# Shaping a minibinder against PatD

The target was heterocyst frequency control protein PatD, from unclassified Cyanobacteriota.

Target sequence: MLPPTHQKTYEKFKQSLVKLMEWQSEGQFSPKWGRDLSQLLLKAQTIFQFEVLVLDNEQLPPDLAYVLQSCETEIHKQLRLLLMDAHYLQSARHPETIHNRIELFRDRLSRLINDCHQLLQ

Starting binder: LAELFEEIEAVLKKYPEATPEAREEVKELAERYLEKNGHFKDDSEVIVDYIIENWDAMRKDFGLDQ

Backbone model:
């Protein structure tokens, strides 16, 4: 469905998120863990900003271009929310709140990875 | 985004509850942040809704619920 360059770029982006998911599942919460989480998210956002968003959609069929524009908007929103989760976790002090926020982060990240996977099918 | 959370903490201190006035102040901060950082197609409401939905939890975690 996607042109080769789009396919390759979205796969790279998806893999950056998969690496983040694997990394966070292996670590224990700490202030350092929260900072590292934010840094990995910023790497994924950099790929999105400078590689995904610069893909040329103007030569694509209108329905595909529309779908890709919608995906870009949604991914941008979800990356923002993930970064907010990561920053909140750096300030959180209460164990129950930390646990709940981590679970919400995982759910959001998992959904975003799945959305990328569906787009790449 | 750390700078935004520092400013949000001040609003959390000012308003014990997420009133319409509190929401408007958070919106102003979010809009300023998004404008300053040139973010593509960002909607300030995503940030605002996040903060409002987590108001009580954030106040507690920041030690402001006393």
């Amino acid at each position: 469905m996607l042109p080769p360059t789009h396919q390759k770029t979205y796969e790279k982006f998806k893999q950056s998120l998969v690496k983040l998911m694997e990394w966070q599942s292996e670590g224990q919460f700490s202030p350092k863990w929260g900072r590292d989480l934010s840094q990995l998210l910023l790497k994924a956002q950099t790929i999105f900003q400078f590689e995904v968003l610069v893909l040329d959609n103007e030569q694509l069929p209108p329905d595909l271009a529309y779908v890709l524009q919608s995906c870009e908007t949604e991914i941008h929103k979800q990356l923002r929310l993930l970064l907010m989760d990561a920053h909140y976790l750096q300030s959180a002090r209460h164990p129950e709140t930390i646990h709940n926020r981590i679970e919400l982060f995982r759910d959001r990240l998992s959904r975003l990875i799945n959305d990328c996977h569906q787009l790449l099918q | 985004l750390a700078e935004l959370f520092e400013e949000i903490e001040a609003v959390l201190k000012k308003y014990p509850e997420a009133t319409p006035e509190a929401r408007e102040e958070v919106k102003e901060l979010a809009e300023r942040y998004l404008e300053k950082n040139g973010h593509f197609k960002d909607d300030s409401e995503v940030i605002v809704d996040y903060i409002i939905e987590n108001w009580d939890a954030m106040r507690k975690d920041f030690g402001l619920d006393q």

Every structure and outcome here came from computational prediction, not laboratory measurement.

## The binder's ends and central loop

Variant 1 carried Leu1→Lys + Asp61→Asn. In the starting binder, Leu1 lay against target Leu83, Met84 and His87, while Asp61 touched target Ala92 and Thr97 and hydrogen-bonded to Tyr88 and the His94 backbone. The pair was predicted to impair binding and was dropped. The binder adopted a different pose, with Lys1 against target Leu53 and Asn61 grazing target Phe50 and Val54. Either change could have loosened the original placement.

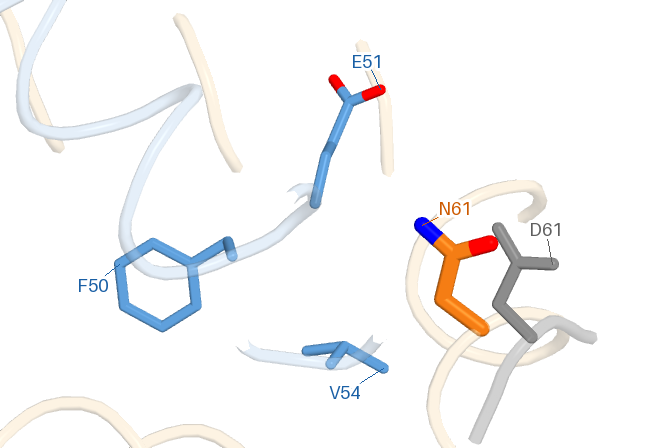
Asp61→Asn near target Phe50, Glu51 and Val54, with the old binder overlaid on the new pose (old side chain gray, new orange, target blue). Dashes in these pictures mark polar contacts in a single prediction; only those that persist from model to model count as bonds in the text.

Variant 2 introduced Lys41→Met + Ala57→Glu. Binder Lys41, in the central loop, had no lasting target contact, and Ala57, in helix 3, only brushed target Tyr88 and Thr97. These changes were expected to improve binding greatly, and the variant became the parent sequence. In a shifted pose, Met41 rested on target Leu83 and Met84, while Glu57 hydrogen-bonded to target Tyr88 and formed a salt bridge with Arg101. Covering nonpolar surface and pairing opposite charges may both have helped.

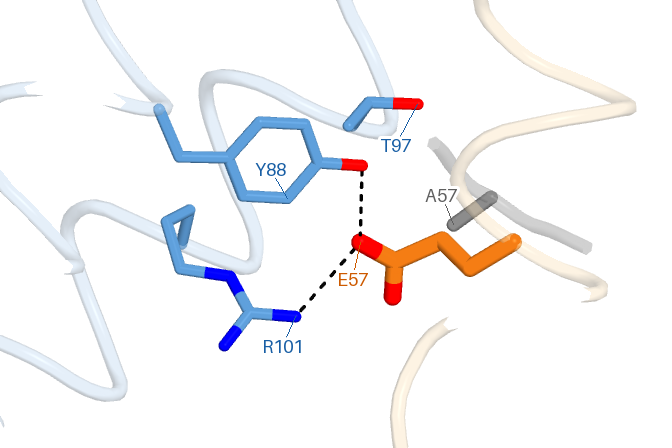
Ala57→Glu beside target Tyr88, Thr97 and Arg101.

Variant 3 combined Asp43→Pro + Val46→Lys. Binder Asp43 had grazed target Arg80, and Val46 had leaned on it. In the prediction, the changes rendered the binder far less potent than the parent sequence, which was retained. Pro43 found no partner, Lys46 placed a positive charge beside target Arg80, and binder Phe40 and Met41 left target Leu83. Charge repulsion was a likely cause, although proline may also have distorted the loop.

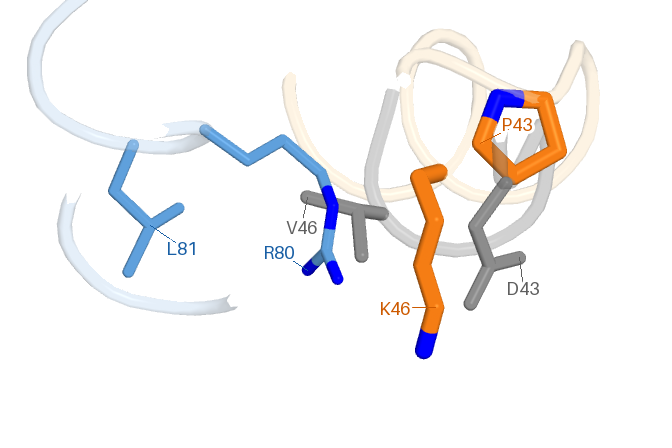
Asp43→Pro + Val46→Lys with target Arg80 and Leu81.

## Facing the target's 92–94 loop

Variant 4 carried Asp42→Trp + Asp61→Tyr. Binder Asp42 had formed a salt bridge with target Arg80. Asp61 had nestled against the target loop, hydrogen-bonding to Thr97 and the backbones of Arg93 and His94. The binder bearing these changes was predicted to fall far short of the parent sequence. It could not be placed reliably, so its contacts were unknown. A bulky tyrosine probably could not reproduce aspartate's compact hydrogen-bond network, and tryptophan could not supply the salt bridge.

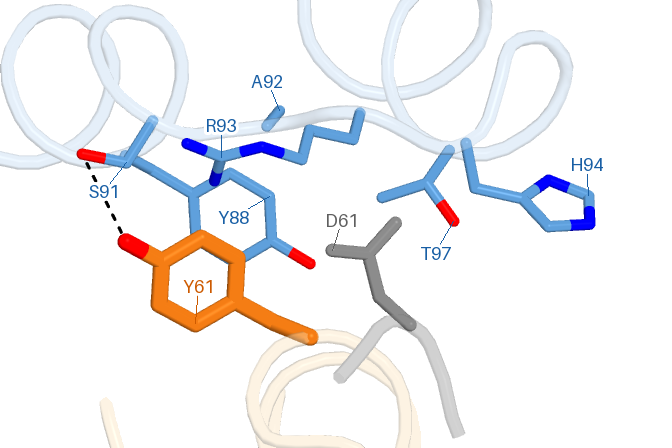
Asp61→Tyr with target Ala92, Arg93, His94 and Thr97.

Variant 5 introduced Phe5→Val + Tyr33→Leu + Asp61→Gln. Binder Phe5 had covered target Met84, His87, Tyr88 and Ser91, Tyr33 had skimmed target His87, and Asp61 had held the target loop. The combination severely impaired predicted binding and was discarded. Again, no dependable pose emerged. Valine offers less surface than phenylalanine, and glutamine is uncharged and longer than aspartate, so more than one anchor may have weakened.

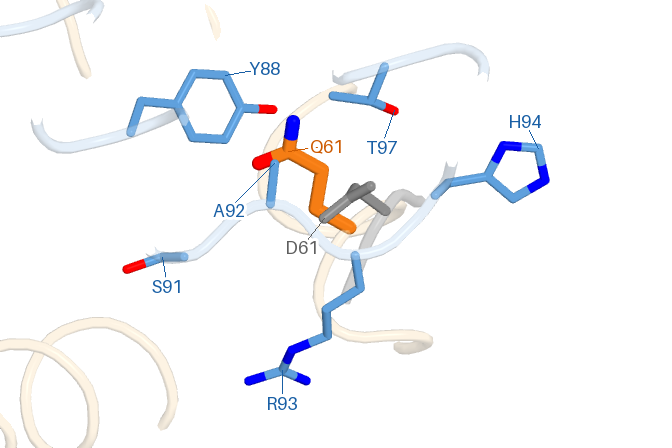
Asp61→Gln overlaid on the parent pose, near target Arg93, His94 and Thr97.

Variant 6 paired Tyr33→Gln + Phe62→Tyr. Binder Tyr33 had just reached target His87, and Phe62 had lain against target Ser91 and Arg93. The pair was expected to leave binding about as it was, so the parent sequence stayed. Gln33 made no persistent contact, while Tyr62 still met target Arg93. Position 33 apparently contributed little, and either ring seemed adequate at 62.

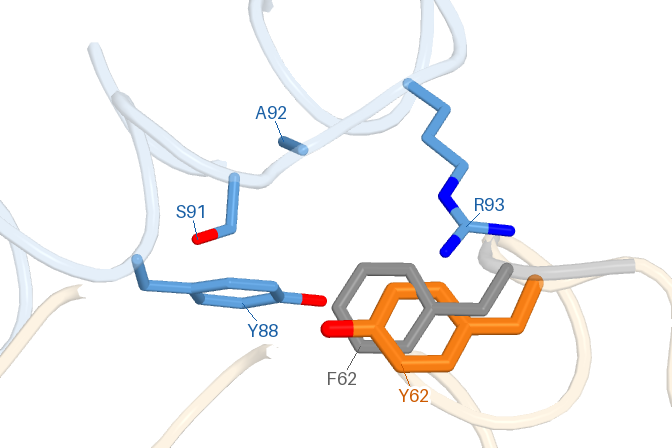
Phe62→Tyr beside target Ser91, Ala92 and Arg93.

Variant 7 carried Phe40→Ile + Asp61→Asn + Phe62→Ile. Binder Phe40 had touched target Leu42 and Leu83, while Asp61 and Phe62 had engaged the target loop. As modelled, the changes made the binder much less potent than the parent sequence. The pose shifted, Ile40 disengaged, and Ile62 only grazed target Arg93. Asn61 hydrogen-bonded to the target backbone at Ser91 and Arg93 but lost His94 and Thr97. Removing two rings and a charge plausibly weakened both ends of the interface.

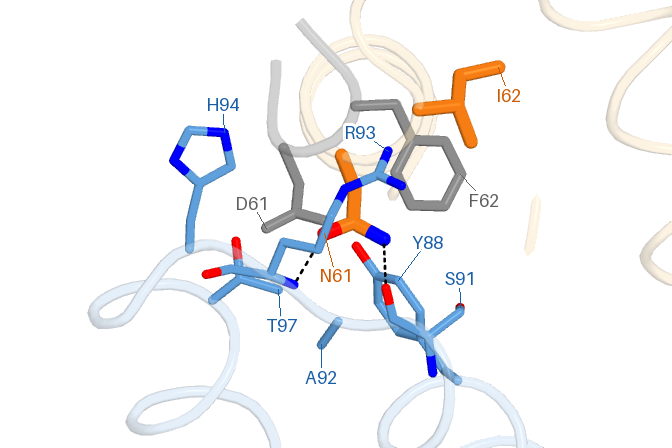
Asp61→Asn + Phe62→Ile with target Ser91, Arg93, His94 and Thr97.

Variant 8 introduced Glu57→Arg + Phe62→Leu. Binder Glu57 had bonded to target Tyr88 and Arg101, and Phe62 had contacted target Ser91 and Arg93. The resulting binder underperformed the parent sequence by a wide predicted margin. In a shifted pose, Arg57 and Leu62 scarcely reached target Leu104 and Arg93, respectively, and binder Asp61 took over the bonds to Tyr88 and Arg101. Reversing the charge opposite an arginine was a likely cause, though losing the ring may also have mattered.

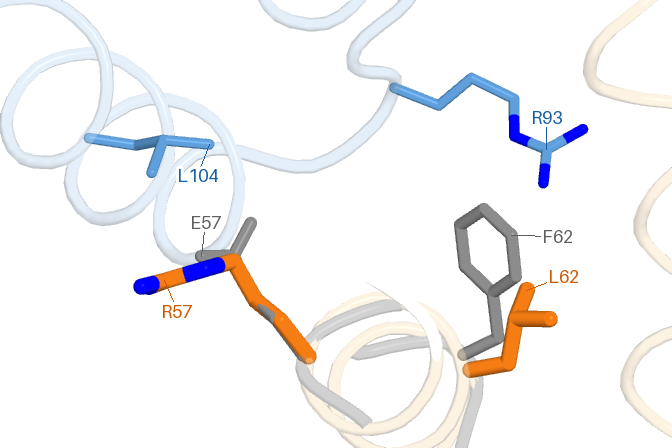
Glu57→Arg + Phe62→Leu near target Arg93 and Leu104, with the old binder overlaid on the new pose.

## Around target Leu83 and Met84

Variant 9 combined Glu6→Asp + Lys27→Phe + Asp42→Leu. Of these binder residues, only Asp42 had steadily engaged the target, through its salt bridge with Arg80. The combination was predicted to improve binding, and all three changes entered the parent sequence. Binder Leu42 replaced Met41 on target Leu83 and Met84, binder His39 gained target Gln45 and Leu83, and Phe40 traded target Leu83 for Gln49. Asp6 and Phe27 made no steady contacts, so the rearranged loop offered the simplest explanation, although the leucine was never tested alone.

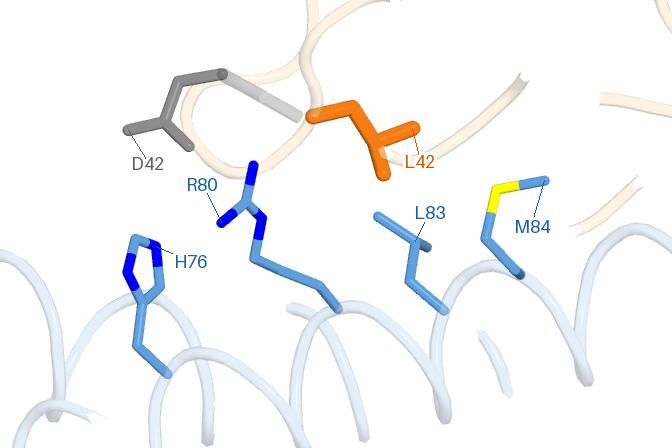
Asp42→Leu with target His76, Arg80, Leu83 and Met84.

Variant 10 carried Leu1→Met + Val46→Phe. Binder Leu1 had brushed target His87 and Gln90, and Val46 had touched only target Arg80. The pair was expected to improve binding, and this variant became the parent sequence. Met1 settled on target His87, Phe46 spanned target Arg80, Leu81 and Met84, and binder Tyr50 also reached Leu81. The larger ring probably filled nonpolar space that valine had left open, though methionine may have shared the credit.

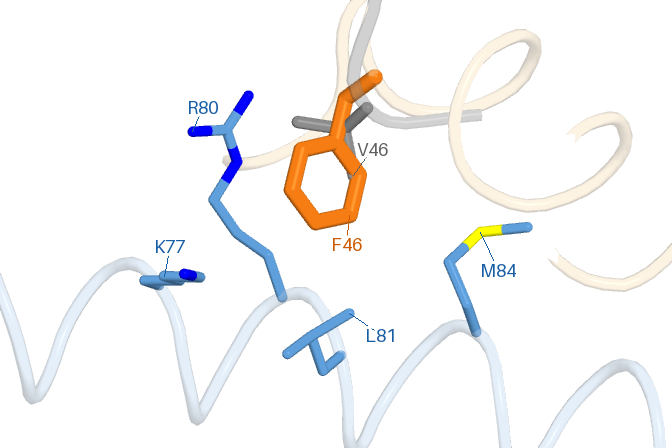
Val46→Phe beside target Lys77, Arg80, Leu81 and Met84.

Variant 11 introduced Phe46→Tyr + Tyr50→Arg + Phe62→Tyr. Binder Phe46 and Tyr50 had both covered target Leu81 and Met84, with Tyr50 also hydrogen-bonding to target Asp85 and Arg101. Phe62 had touched target Arg93. The changes were predicted to render the binder far less potent than the parent sequence. Neither Tyr46 nor Arg50 reached Leu81, and Arg50 lost both hydrogen bonds, although its backbone bonded to target Tyr88. Tyr62 kept its contact and had been tolerated before, which pointed to positions 46 and 50.

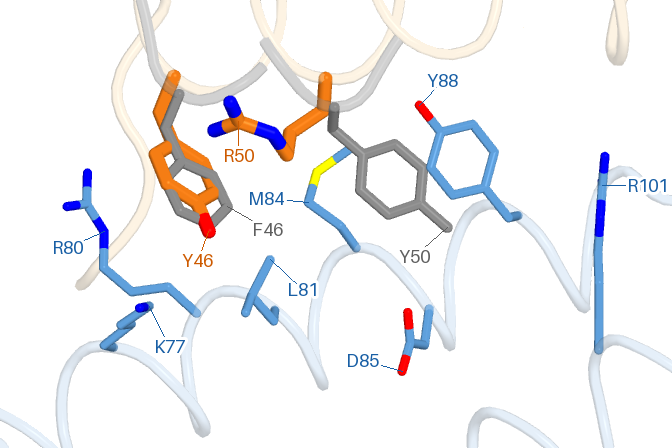
Phe46→Tyr + Tyr50→Arg with target Leu81, Met84, Asp85 and Arg101.

Variant 12 paired His39→Leu + Leu42→Tyr. Binder His39 had hydrogen-bonded to target Gln45 and touched Leu83, while binder Leu42 had covered target Leu83 and Met84. In the prediction, the binder bearing this pair greatly underperformed the parent sequence. Leu39 disengaged, and although Tyr42 touched target Arg80, Leu83 and Met84, binder Phe40 lost target Leu42 and Phe50, and Met41 lost target Leu79. The bulkier tyrosine may have displaced its neighbours.

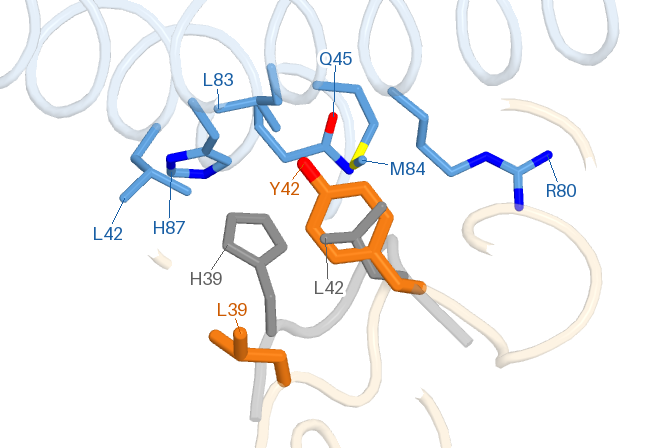
His39→Leu + Leu42→Tyr near target Gln45, Arg80, Leu83 and Met84.

## The interface rim and outer surface

Variant 13 carried His39→Asp + Met58→Phe + Phe62→Arg. Binder His39 had met target Gln45 and Leu83, while Met58 and Phe62 had rested on target Tyr88 and Arg93, respectively. The changes made little difference to predicted binding and were not kept. Asp39 merely grazed Leu83, Phe58 touched target Tyr88 and Arg101, and Arg62 hydrogen-bonded to target Ser91 while lying beside the like-charged Arg93. Gains and losses may have cancelled.

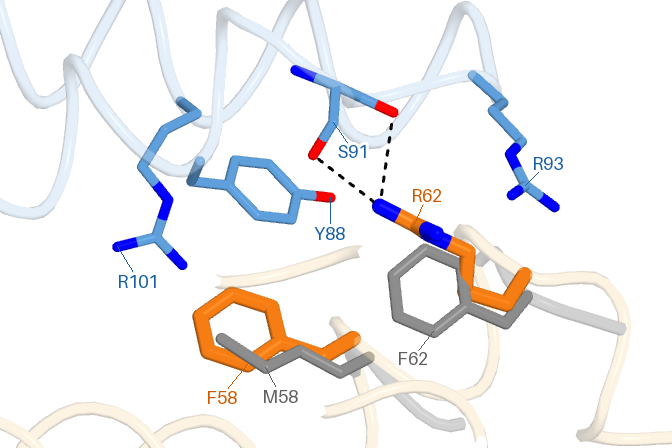
Met58→Phe + Phe62→Arg with target Tyr88, Ser91, Arg93 and Arg101.

Variant 14 combined Glu9→Tyr + Phe46→Leu + Asp61→Leu. Binder Glu9 had formed a salt bridge with target Arg93, Phe46 had spanned target Arg80, Leu81 and Met84, and Asp61 had bonded to the target loop. The combination was expected to weaken binding sharply and was discarded. No trustworthy pose emerged. Losing both carboxylates near Arg93 was a plausible cause, particularly as a leucine side chain cannot hydrogen-bond, but reduced bulk at 46 could have contributed.

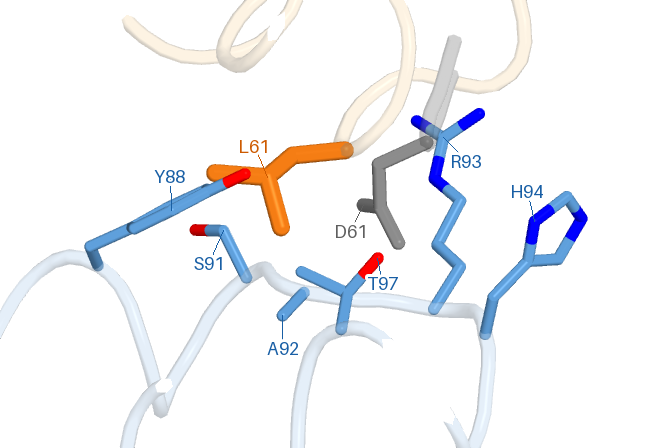
Asp61→Leu overlaid on the parent pose, near target Arg93, His94 and Thr97.

Variant 15 introduced Glu7→Ile + Glu24→Ala + Glu28→Ala. None of these glutamates, in binder helices 1 and 2, had steadily touched the target. As modelled, the changes left the binder less potent than the parent sequence. The replacements also lacked contacts. Elsewhere, binder Met1 lost target His87, Phe5 lost target Ser91, and Glu57 gained packing against target Tyr88. These indirect differences did not clearly explain the result.

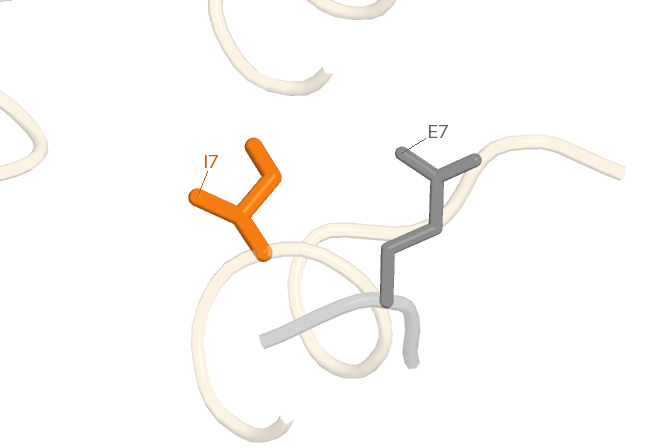
Glu7→Ile, with no target residue near enough to be drawn.

Variant 16 carried Met1→Ser + Met41→Asn + Asn54→Val. Binder Met1 had touched target His87, Met41 had lain among target Gln45, Phe48, His76 and Leu79, and Asn54 had hydrogen-bonded to target Arg101. This binder was predicted to perform like the parent sequence, which was retained. Ser1 disengaged and Val54 only skimmed target Tyr88 and Arg101, but Asn41 hydrogen-bonded to target Gln45 and His76, and binder Glu3 to target His87. New polar contacts may have offset the losses.

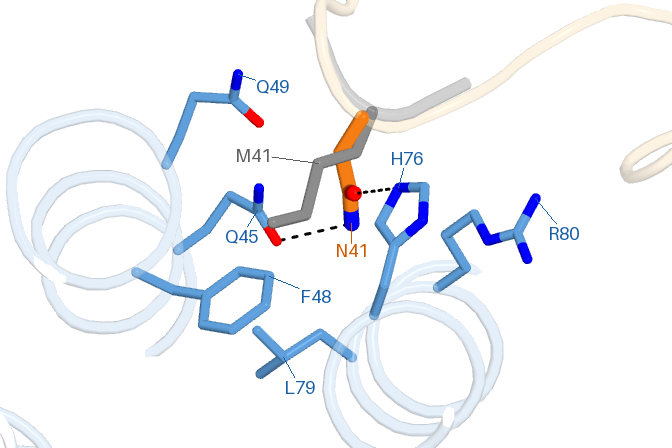
Met41→Asn among target Gln45, Phe48, His76 and Leu79.

## The whole interface

The best design was variant 10, predicted to bind far better than the starting binder. It carried Leu1→Met + Glu6→Asp + Lys27→Phe + Lys41→Met + Asp42→Leu + Val46→Phe + Ala57→Glu.

Final binder: MAELFDEIEAVLKKYPEATPEAREEVFELAERYLEKNGHFMLDSEFIVDYIIENWDEMRKDFGLDQ

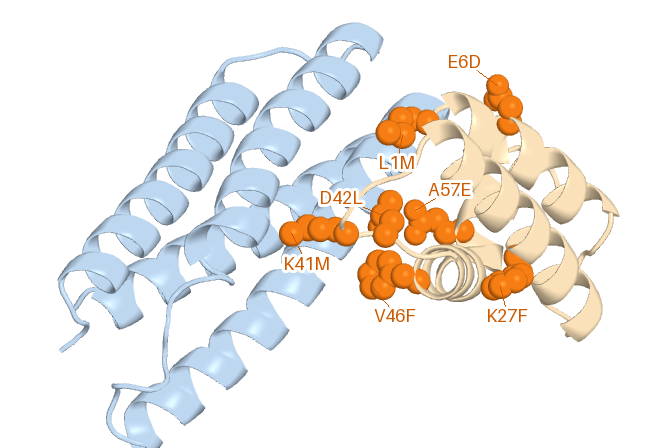
The final complex, with the target pale blue, the binder pale orange and side chains that differ from the start as orange spheres.

The predictions favored a nonpolar centre flanked by polar anchors, although changes always came in groups and individual roles remained inferences. Binder Leu42, Phe46, Ile47 and Tyr50 covered the target patch of Leu81, Leu83 and Met84. Binder Phe40 and Met41 extended the packing toward target Gln45, while Phe5 and Met58 met target Tyr88.

Among polar contacts, the models favored tyrosine at binder position 50, bonding to target Asp85 and Arg101, glutamate at 57 opposite Arg101, and aspartate at 61 against the target loop's backbone. Every variant replacing Asp61 fared worse. Binder positions 1, 33, 39, 41, 54, 58 and 62 accepted alternatives in some combinations.

The predictions argued against positive charge at binder positions 46, 50 and 57, near target arginines, against large aromatics at 42, and against trading the rings at 5, 40, 46 and 62 for smaller aliphatic side chains. Even making glutamates outside the interface nonpolar carried a predicted cost.